# Substitutions in a minibinder against a Tritonibacter mobilis protein

The target was an autoinducer binding domain-containing protein from Tritonibacter mobilis.

Target sequence: MHAPFDLMVDITEAPSLDAKYEIFSSFIEAEYGYVGVNYVLFTDTRSLQGIHSNHVSKRSGLPGEWREIYQRNNYARDDLGMRMGALAHQPILQSSFYRLLHEEKLPQNLARVVGGVRDFVSSGVVIPLEANGVRAVVGLYDTSGKIANHDARFERDRTIIQTLANHLYMCSD

Starting binder sequence: MSRKELFLIAFVKQASRDSGKKMDIEDVSLDDLDKILDDNGLEEDFKEDLKETFVEYLKSKEEDDE

Predicted structure:
């Protein structure tokens, strides 16, 4: 029951962004079962539709196989999750993107990326973060398939998870 | 500020954003906090710990004002 309190201080005191990310990612995996944590910092919002060239830093816990496919095919240009994470003010469930794909409501370029990541990620959430005019996105993903009933569990846990993610962002100068 | 107070302040701020209600920790009653904790499905031991922290935070703030 004391883990969230200690986590916030540990993130604050960690000496680097890599260390802060690892502390956050390890806790999220241990407490909530996500195996796959993305953390992306942006310098401004003017280029969010072409965002891969404008982020300050990106850390990804997604499988290397997916990251290779993503880079090789320039999926950053057509990443709906990244676009919506950069523009939204509330978390977006990964299942919402999969529903759009299933309902054939996505243009082909976006459908390719959503369909591609579905092979690696069964569920998850994209969490937009904003403070002081700098925007960040945290993606929490289930790459192991072990999170039963993810969307309902996230709805239960979302305030704590977002509190911790915002703390990571506030400490990421 | 203690580790628990840091979390409490950040948690109330996040709950404010989620509800759309503008809430500052200093304007939140214990009854308000109890409702926020119940609405977020937190474990009973965790809720009790946060409520104790809240009471101690308010007490320390009143002592500083004197």
């Amino acid at each position: 029951m004391h883990a969230p309190f200690d986590l916030m201080v540990d993130i604050t005191e960690a000496p680097s962004l890599d260390a802060k990310y690892e502390i956050f990612s390890s806790f999220i995996e241990a407490e909530y079962g996500y195996v796959g944590v993305n953390y992306v910092l942006f310098t401004d919002t003017r280029s969010l539709q072409g965002i891969h060239s404008n982020h300050v830093s990106k850390r990804s816990g997604l499988p290397g196989e997916w990251r290779e496919i993503y880079q090789r095919n320039n999926y950053a240009r057509d990443d709906l999750g990244m676009r919506m994470g950069a523009l939204a003010h509330q978390p977006i469930l990964q299942s919402s993107f999969y529903r759009l794909l299933h309902e054939e409501k996505l243009p082909q370029n976006l459908a390719r990326v959503v369909g591609g990541v579905r092979d690696f990620v069964s569920s998850g959430v994209v969490i937009p973060l904003e403070a002081n005019g700098v925007r960040a996105v945290v993606g929490l993903y289930d790459t192991s398939g072990k999170i039963a009933n993810h969307d309902a569990r996230f709805e239960r846990d979302r305030t704590i998870i977002q509190t911790l993610a915002n703390h990571l962002y506030m400490c990421s100068d | 500020m203690s580790r628990k107070e840091l979390f409490l302040i950040a948690f109330v701020k996040q709950a404010s954003r989620d509800s759309g209600k503008k809430m500052d920790i200093e304007d939140v009653s214990l009854d308000d906090l109890d409702k926020i904790l119940d609405d977020n499905g937190l474990e009973e031991d965790f809720k009790e710990d946060l409520k104790e922290t809240f009471v101690e935070y308010l007490k320390s703030k009143e002592e500083d004002d004197e």

All structures and binding outcomes described here were computed, and none was measured.

## Arginine 3 to leucine, phenylalanine 7 to leucine, alanine 10 to glycine

The starting binder was the first parent sequence, and all three substitutions lay in its first helix. Arg3 formed a salt bridge with target Asp6 and rested on target Phe5 and Val9. Phe7 lay against target Pro4, Phe5, Met8 and Thr163, while Ala10 grazed the last two.

The mutant was predicted to bind worse and had no reliable pose. A lost charge, a smaller hydrophobic side chain and a helix-loosening glycine could each have contributed.

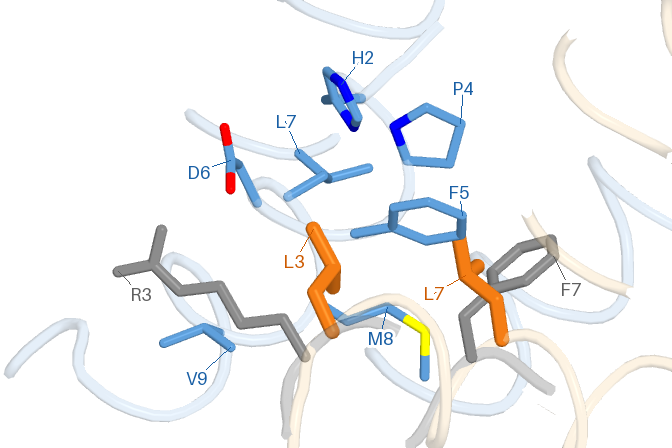
Arginine 3 to leucine and phenylalanine 7 to leucine are overlaid on the parent's pose near target Phe5, Asp6 and Met8, with old side chains gray, new ones orange and target residues blue. Each close-up shows one of several predicted models, with close polar atoms joined by dashes; only those that persist from model to model count as bonds in the text.

## Arginine 3 to tryptophan

This mutant changed only binder Arg3, the partner of target Asp6, Phe5 and Val9. It was expected to be a weaker binder, and the model could not place it with confidence. A rigid, neutral indole probably could not replace a flexible chain that offered both nonpolar contact and a charged tip.

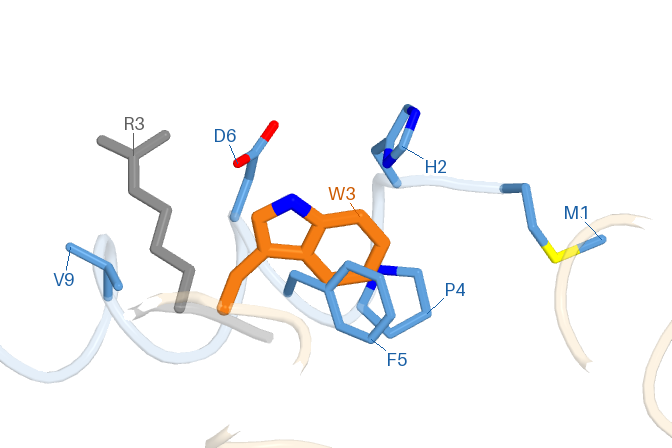
Arginine 3 to tryptophan is overlaid on the parent's pose near target Phe5, Asp6 and Val9.

## Phenylalanine 7 to leucine, aspartate 18 to leucine

Binder Phe7 covered the patch around target Pro4, Phe5 and Met8. Farther along the same helix, Asp18 was hydrogen-bonded to target Thr159.

The pair was predicted to be deleterious, and no dependable pose emerged. Leucine offers less surface than phenylalanine and has no side-chain hydrogen bonding, so either site may have suffered.

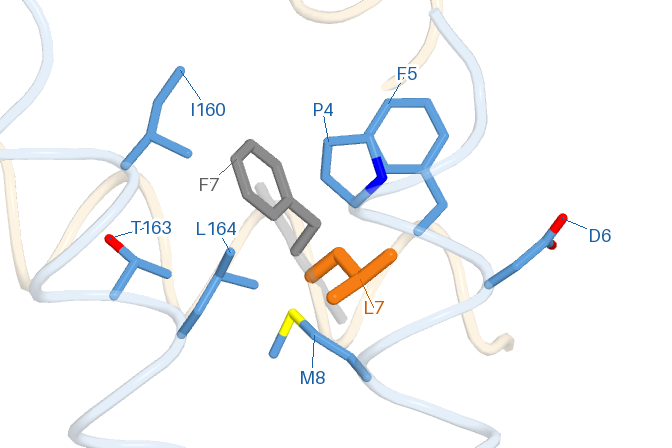
Phenylalanine 7 to leucine is overlaid on the parent's pose among target Pro4, Phe5, Met8 and Thr163.

## Phenylalanine 11 to asparagine, phenylalanine 46 to methionine

Phe11, in the binder's first helix, lay on target Thr159 and Ile160. Phe46, in the third, met target Pro4 and Phe5.

By the model, this mutant was less likely to bind, and its placement was uncertain. Methionine preserves hydrophobic character, so the small, polar asparagine was the likelier culprit.

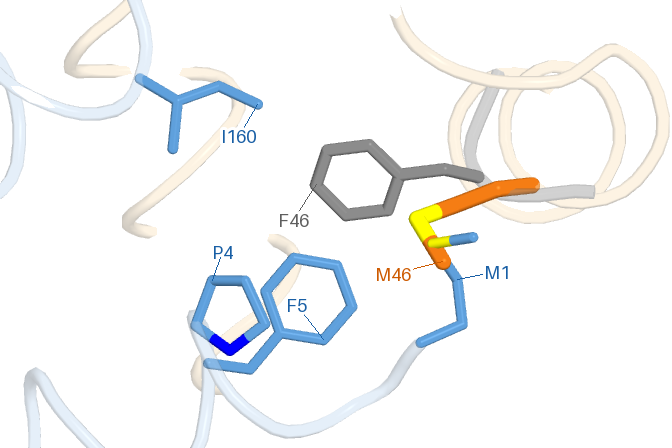
Phenylalanine 46 to methionine is overlaid on the parent's pose beside target Pro4, Phe5 and Ile160.

## Phenylalanine 11 to glutamate, arginine 17 to histidine

Binder Phe11 covered target Thr159 and Ile160, whereas Arg17, in the same helix, only brushed target Gln90 and Asn166.

The mutant was predicted to bind worse, with no trustworthy pose. Placing a carboxylate against isoleucine was plausibly costly, although the histidine's share could not be separated.

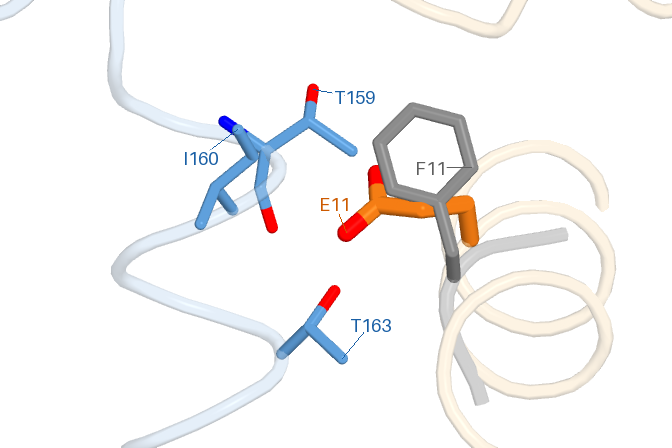
Phenylalanine 11 to glutamate is overlaid on the parent's pose near target Thr159 and Ile160.

## Aspartate 49 to glutamate

Asp49, in the binder's third helix, scarcely reached target Phe5. Lengthening it was predicted to be neutral, and the parent sequence was kept. Glu49 did settle against the ring, presumably through its extra methylene, but that contact brought no evident gain.

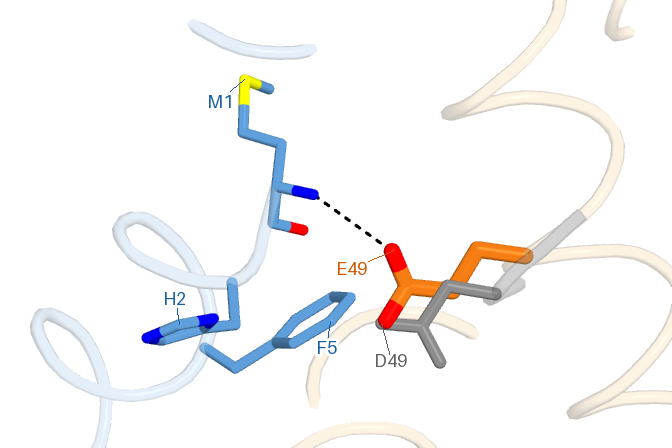
Aspartate 49 to glutamate is shown with target Met1, His2 and Phe5.

## Arginine 3 to tyrosine, aspartate 18 to tyrosine, phenylalanine 46 to isoleucine

Binder Arg3 paired with target Asp6, Asp18 bonded to target Thr159, and Phe46 rested on target Pro4 and Phe5.

The mutant was inferior by the score and lacked a credible pose. Bulky rings at two polar sites may have fitted poorly, as may the branched isoleucine.

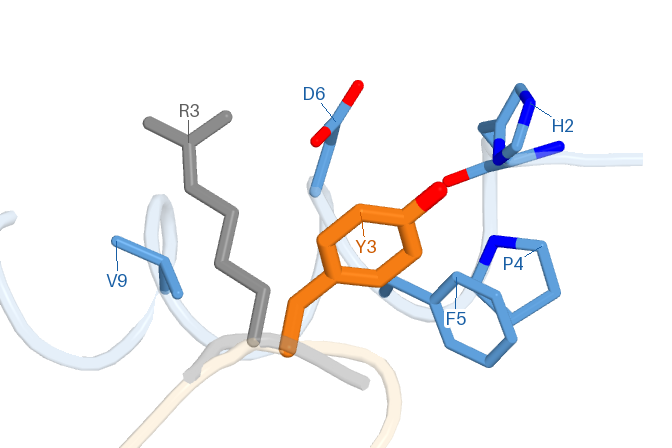
Arginine 3 to tyrosine is overlaid on the parent's pose near target Phe5, Asp6 and Val9.

## Phenylalanine 7 to arginine, phenylalanine 11 to leucine, leucine 42 to valine

Binder Phe7 lay on the patch around target Met8. Phe11 and the loop residue Leu42 both met target Ile160.

This mutant was expected to be a weaker binder and could not be docked convincingly. A charge among nonpolar residues was the most obvious liability, though two side chains had also shrunk.

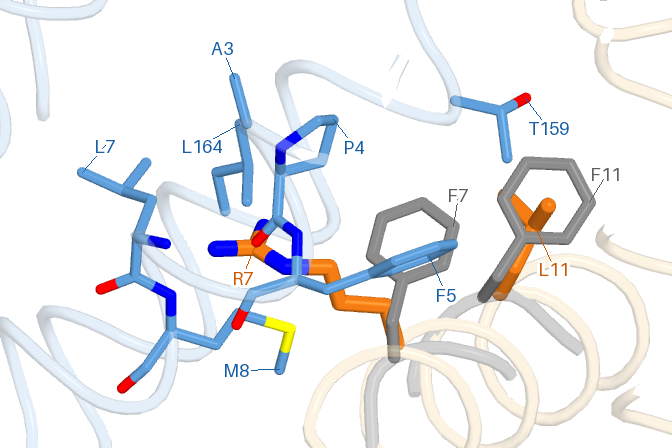
Phenylalanine 7 to arginine and phenylalanine 11 to leucine are overlaid on the parent's pose near target Phe5, Met8 and Thr159.

## Arginine 17 to lysine, valine 28 to isoleucine, glycine 41 to histidine

Binder Arg17 brushed target Gln90 and Asn166. In the binder's loops, Val28 had no lasting target contact and Gly41 grazed target Arg156.

The mutant was predicted to bind better and became the parent sequence. Lys17 lightly touched target Gln90, His41 skimmed target Arg156 and Asp157, and Ile28 stayed clear of the target. Binder Phe46 and Asp49 gained contact with target His2. A small adjustment of the whole interface may have helped, but no single substitution could be credited.

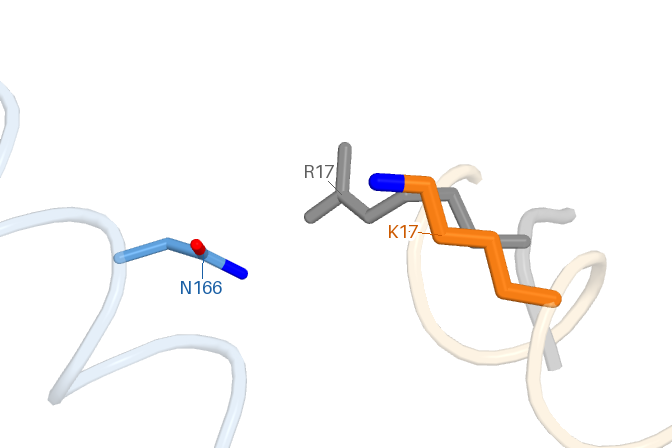
Arginine 17 to lysine is shown with target Asn166.

## Lysine 17 to serine

Binder Lys17 made only a glancing contact with target Gln90. Its replacement was predicted to be deleterious.

Ser17 touched Gln90 just as lightly, so the local contact did not explain the result. Elsewhere, binder Asp18 lost a hydrogen bond to target Gln162, Phe7 left target Ile160, and Phe46 traded target His2 for Ala3. Serine favors helices less than lysine does and may have unsettled the first helix.

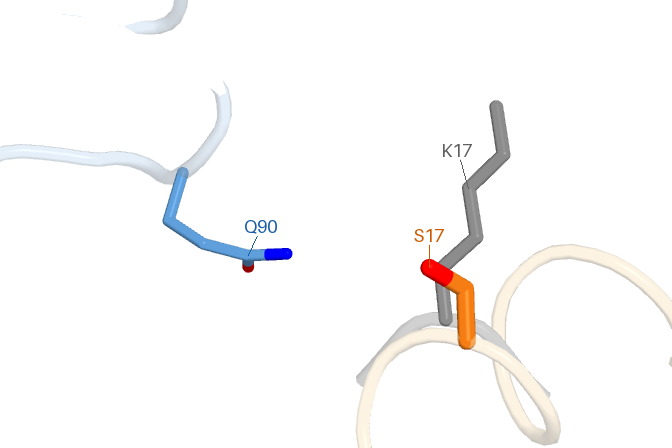
Lysine 17 to serine is shown with target Gln90.

## Alanine 10 to serine, glutamine 14 to leucine, histidine 41 to tryptophan

Gln14, in the binder's first helix, lay against target Thr159 and Gln162 and hydrogen-bonded to target Gln162 and Asn166. Ala10 grazed target Thr163, and His41 skimmed target Arg156 and Asp157.

The model made this mutant far less likely to bind and gave it no secure pose. Leucine could not reproduce the amide's hydrogen bonds, a plausible but unisolated cause.

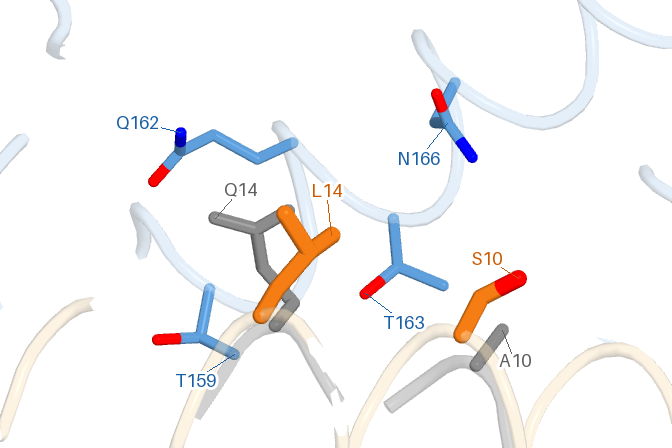
Glutamine 14 to leucine and alanine 10 to serine are shown with target Thr159, Gln162, Thr163 and Asn166.

## Glutamine 14 to leucine, asparagine 40 to histidine, aspartate 49 to phenylalanine

Binder Gln14 bonded to target Gln162 and Asn166. Asn40, in the second helix, brushed target Arg156, Thr159 and Ile160, and Asp49 rested on target His2.

The mutant was predicted to bind much worse, again without a reliable pose. Leu14 was common to this mutant and the previous one, which strengthened the suspicion that the site needed a polar side chain.

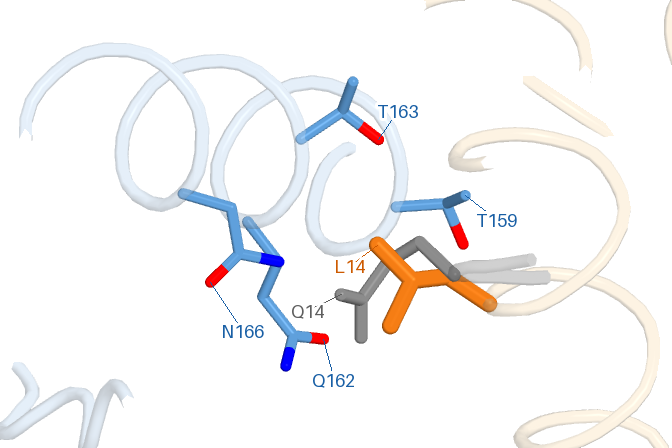
Glutamine 14 to leucine is shown with target Thr159, Gln162 and Asn166.

## Phenylalanine 7 to lysine, phenylalanine 11 to tyrosine, phenylalanine 46 to aspartate

Together these binder rings covered target His2, Pro4, Phe5, Met8, Thr159, Ile160 and Thr163.

The mutant was expected to be a far weaker binder, and its position on the target was unresolved. Charged groups are costly to strip of water, so Lys7 and Asp46 probably suited this largely nonpolar surface poorly. The milder tyrosine could not be judged separately.

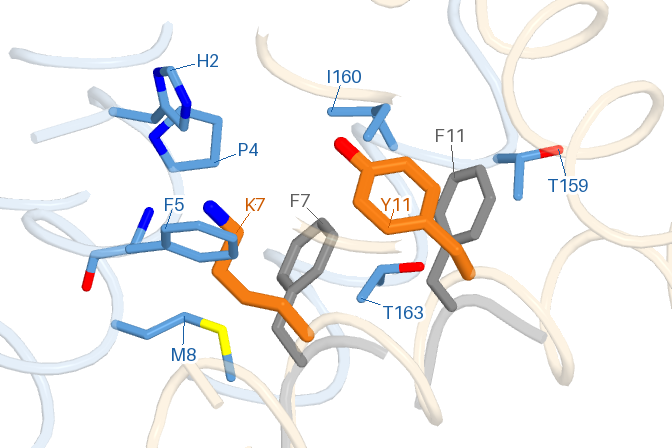
Phenylalanine 7 to lysine and phenylalanine 11 to tyrosine are overlaid on the parent's pose near target Phe5, Met8 and Ile160.

## Phenylalanine 7 to glutamate

Binder Phe7 spanned two target segments, touching Pro4, Phe5 and Met8 on one and Ile160 and Thr163 on the other.

This lone substitution was predicted to be strongly deleterious and left no convincing pose. Glutamate presumably removed the ring's packing while bringing an unpaired charge into the patch. The earlier mutants with leucine, arginine or lysine here were consistent with a need for a large hydrophobe.

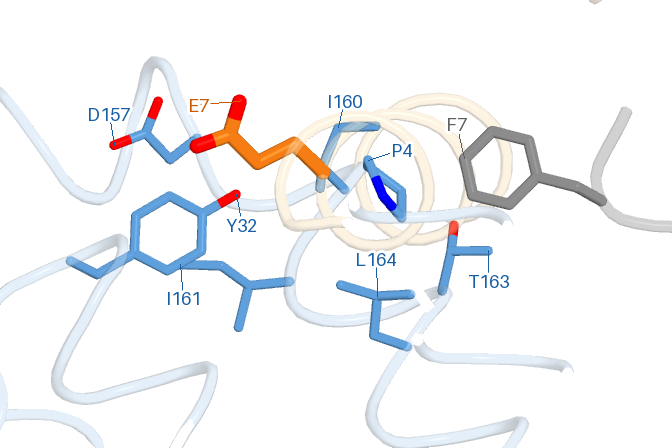
Phenylalanine 7 to glutamate is overlaid on the parent's pose near target Pro4, Ile160, Thr163 and Leu164.

## Arginine 3 to histidine, aspartate 18 to glycine

In this parent sequence, binder Arg3 lay on target Met1 and Val9. Asp18 formed a salt bridge with target Arg158 and hydrogen bonds to target Thr159 and Gln162.

The mutant was inferior by the score. His3 met target Met8 and Val9 and hydrogen-bonded to target Thr12, while Gly18 made no lasting contact. Binder Asn40 gained a bond to target Thr159, and Phe7 lost target Ile160. The new bonds apparently did not repay the losses around position 18.

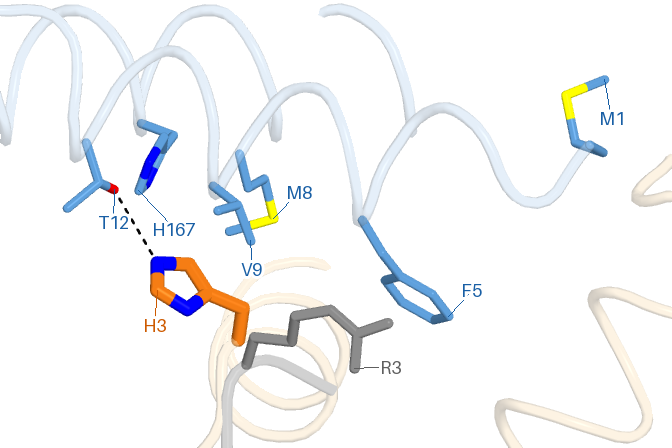
Arginine 3 to histidine is shown with target Met8, Val9 and Thr12.

## Leucine 50 to valine

Leu50, in the binder's third helix, rested on target Phe5. The substitution was predicted to be neutral and was not carried forward. The shorter valine hardly reached the ring, suggesting that this contact contributed little.

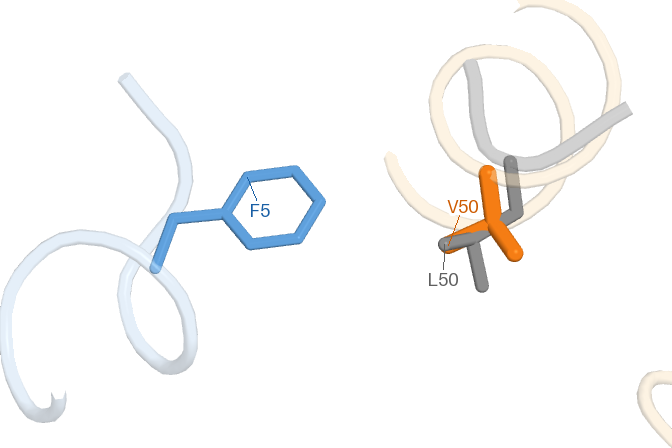
Leucine 50 to valine is shown with target Phe5.

## Glutamate 5 to glutamine, aspartate 18 to asparagine

Both substitutions replaced an acid with its amide in the binder's first helix. Glu5 had no persistent target contact, while Asp18 engaged target Arg158, Thr159 and Gln162.

The mutant was expected to be a much stronger binder and became the parent sequence. Asn18 gave up the salt bridge but kept the hydrogen bonds to target Thr159 and Gln162, and Gln5 still made no steady contact. Binder Asn40 now lay against and bonded to target Thr159. Binder Phe7 lost target Ile160, Phe46 lost target His2, and Gln14 lost its bond to target Gln162.

An amide may have supplied the bonds at position 18 at a lower desolvation cost, which leucine, tyrosine and glycine could not readily do. Less negative charge overall may also have helped, and the two substitutions were not separated.

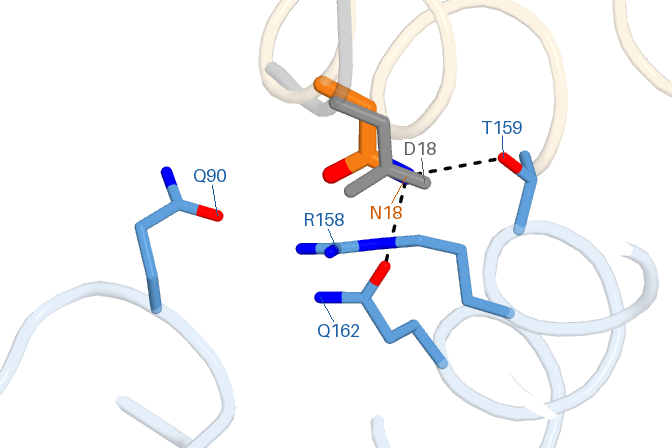
Aspartate 18 to asparagine is shown with target Arg158, Thr159 and Gln162.

## Phenylalanine 46 to methionine

Binder Phe46 now touched target Pro4, Phe5 and Ile160. The substitution was predicted to be beneficial and entered the parent sequence.

Met46 kept target Pro4 and Phe5 but not Ile160, so added contact did not explain the gain. Its flexible, unbranched chain may have fitted more comfortably. The result also suggested that Asn11 had been the problem when this methionine first appeared.

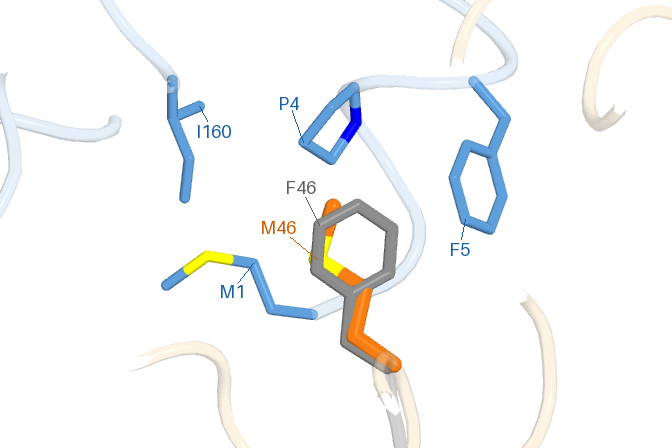
Phenylalanine 46 to methionine is shown with target Pro4, Phe5 and Ile160.

## Leucine 42 to valine, leucine 58 to isoleucine

The binder's loop residue Leu42 lay on target Ile160, while Leu58, in the third helix, had no regular target contact.

By the model, the mutant was more likely to bind, and both substitutions were kept. Val42 only grazed target Ile160, and Ile58 remained out of contact. Binder Phe7 gained target Ile160 and Leu164, and Arg3 shifted its packing from target Val9 to Asp6. The smaller valine may have let Phe7 seat more fully, though its effect was not isolated.

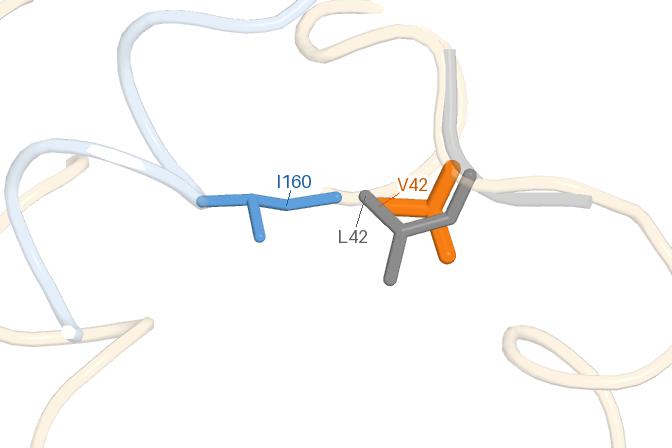
Leucine 42 to valine is shown with target Ile160.

## The resulting design and what the target favored

The best design overall carried Gln5, Lys17, Asn18, Ile28, His41, Val42, Met46 and Ile58. It was predicted to bind far better than the starting sequence, with a confidently modelled interface.

Final binder sequence: MSRKQLFLIAFVKQASKNSGKKMDIEDISLDDLDKILDDNHVEEDMKEDLKETFVEYIKSKEEDDE

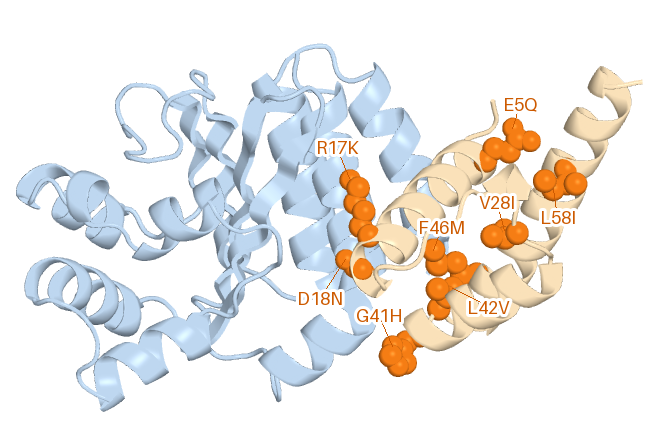
The final complex is shown with the target pale blue, the binder pale orange and side chains that differ from the start as orange spheres.

The predictions favored a hydrophobic center. Binder Phe7 spanned target Pro4, Phe5, Met8, Ile160, Thr163 and Leu164, with the flexible Met46 sharing part of that surface. Binder Phe11 covered target Thr159 and Ile160, and every mutant that replaced it fared worse, although always alongside other substitutions.

Around that center, the predictions favored polar side chains: binder Arg3 opposite target Asp6, and the amides of Gln14, Asn18 and Asn40 around target Thr159 and Gln162. Conservative changes at binder positions 49 and 50 made little difference.

The clearest things to avoid, by the model, were glutamate at binder position 7, tryptophan at 3 and serine at 17. Combined mutants also argued, less firmly, against charges at 11 or 46 and against losing hydrogen bonding at 14 or 18.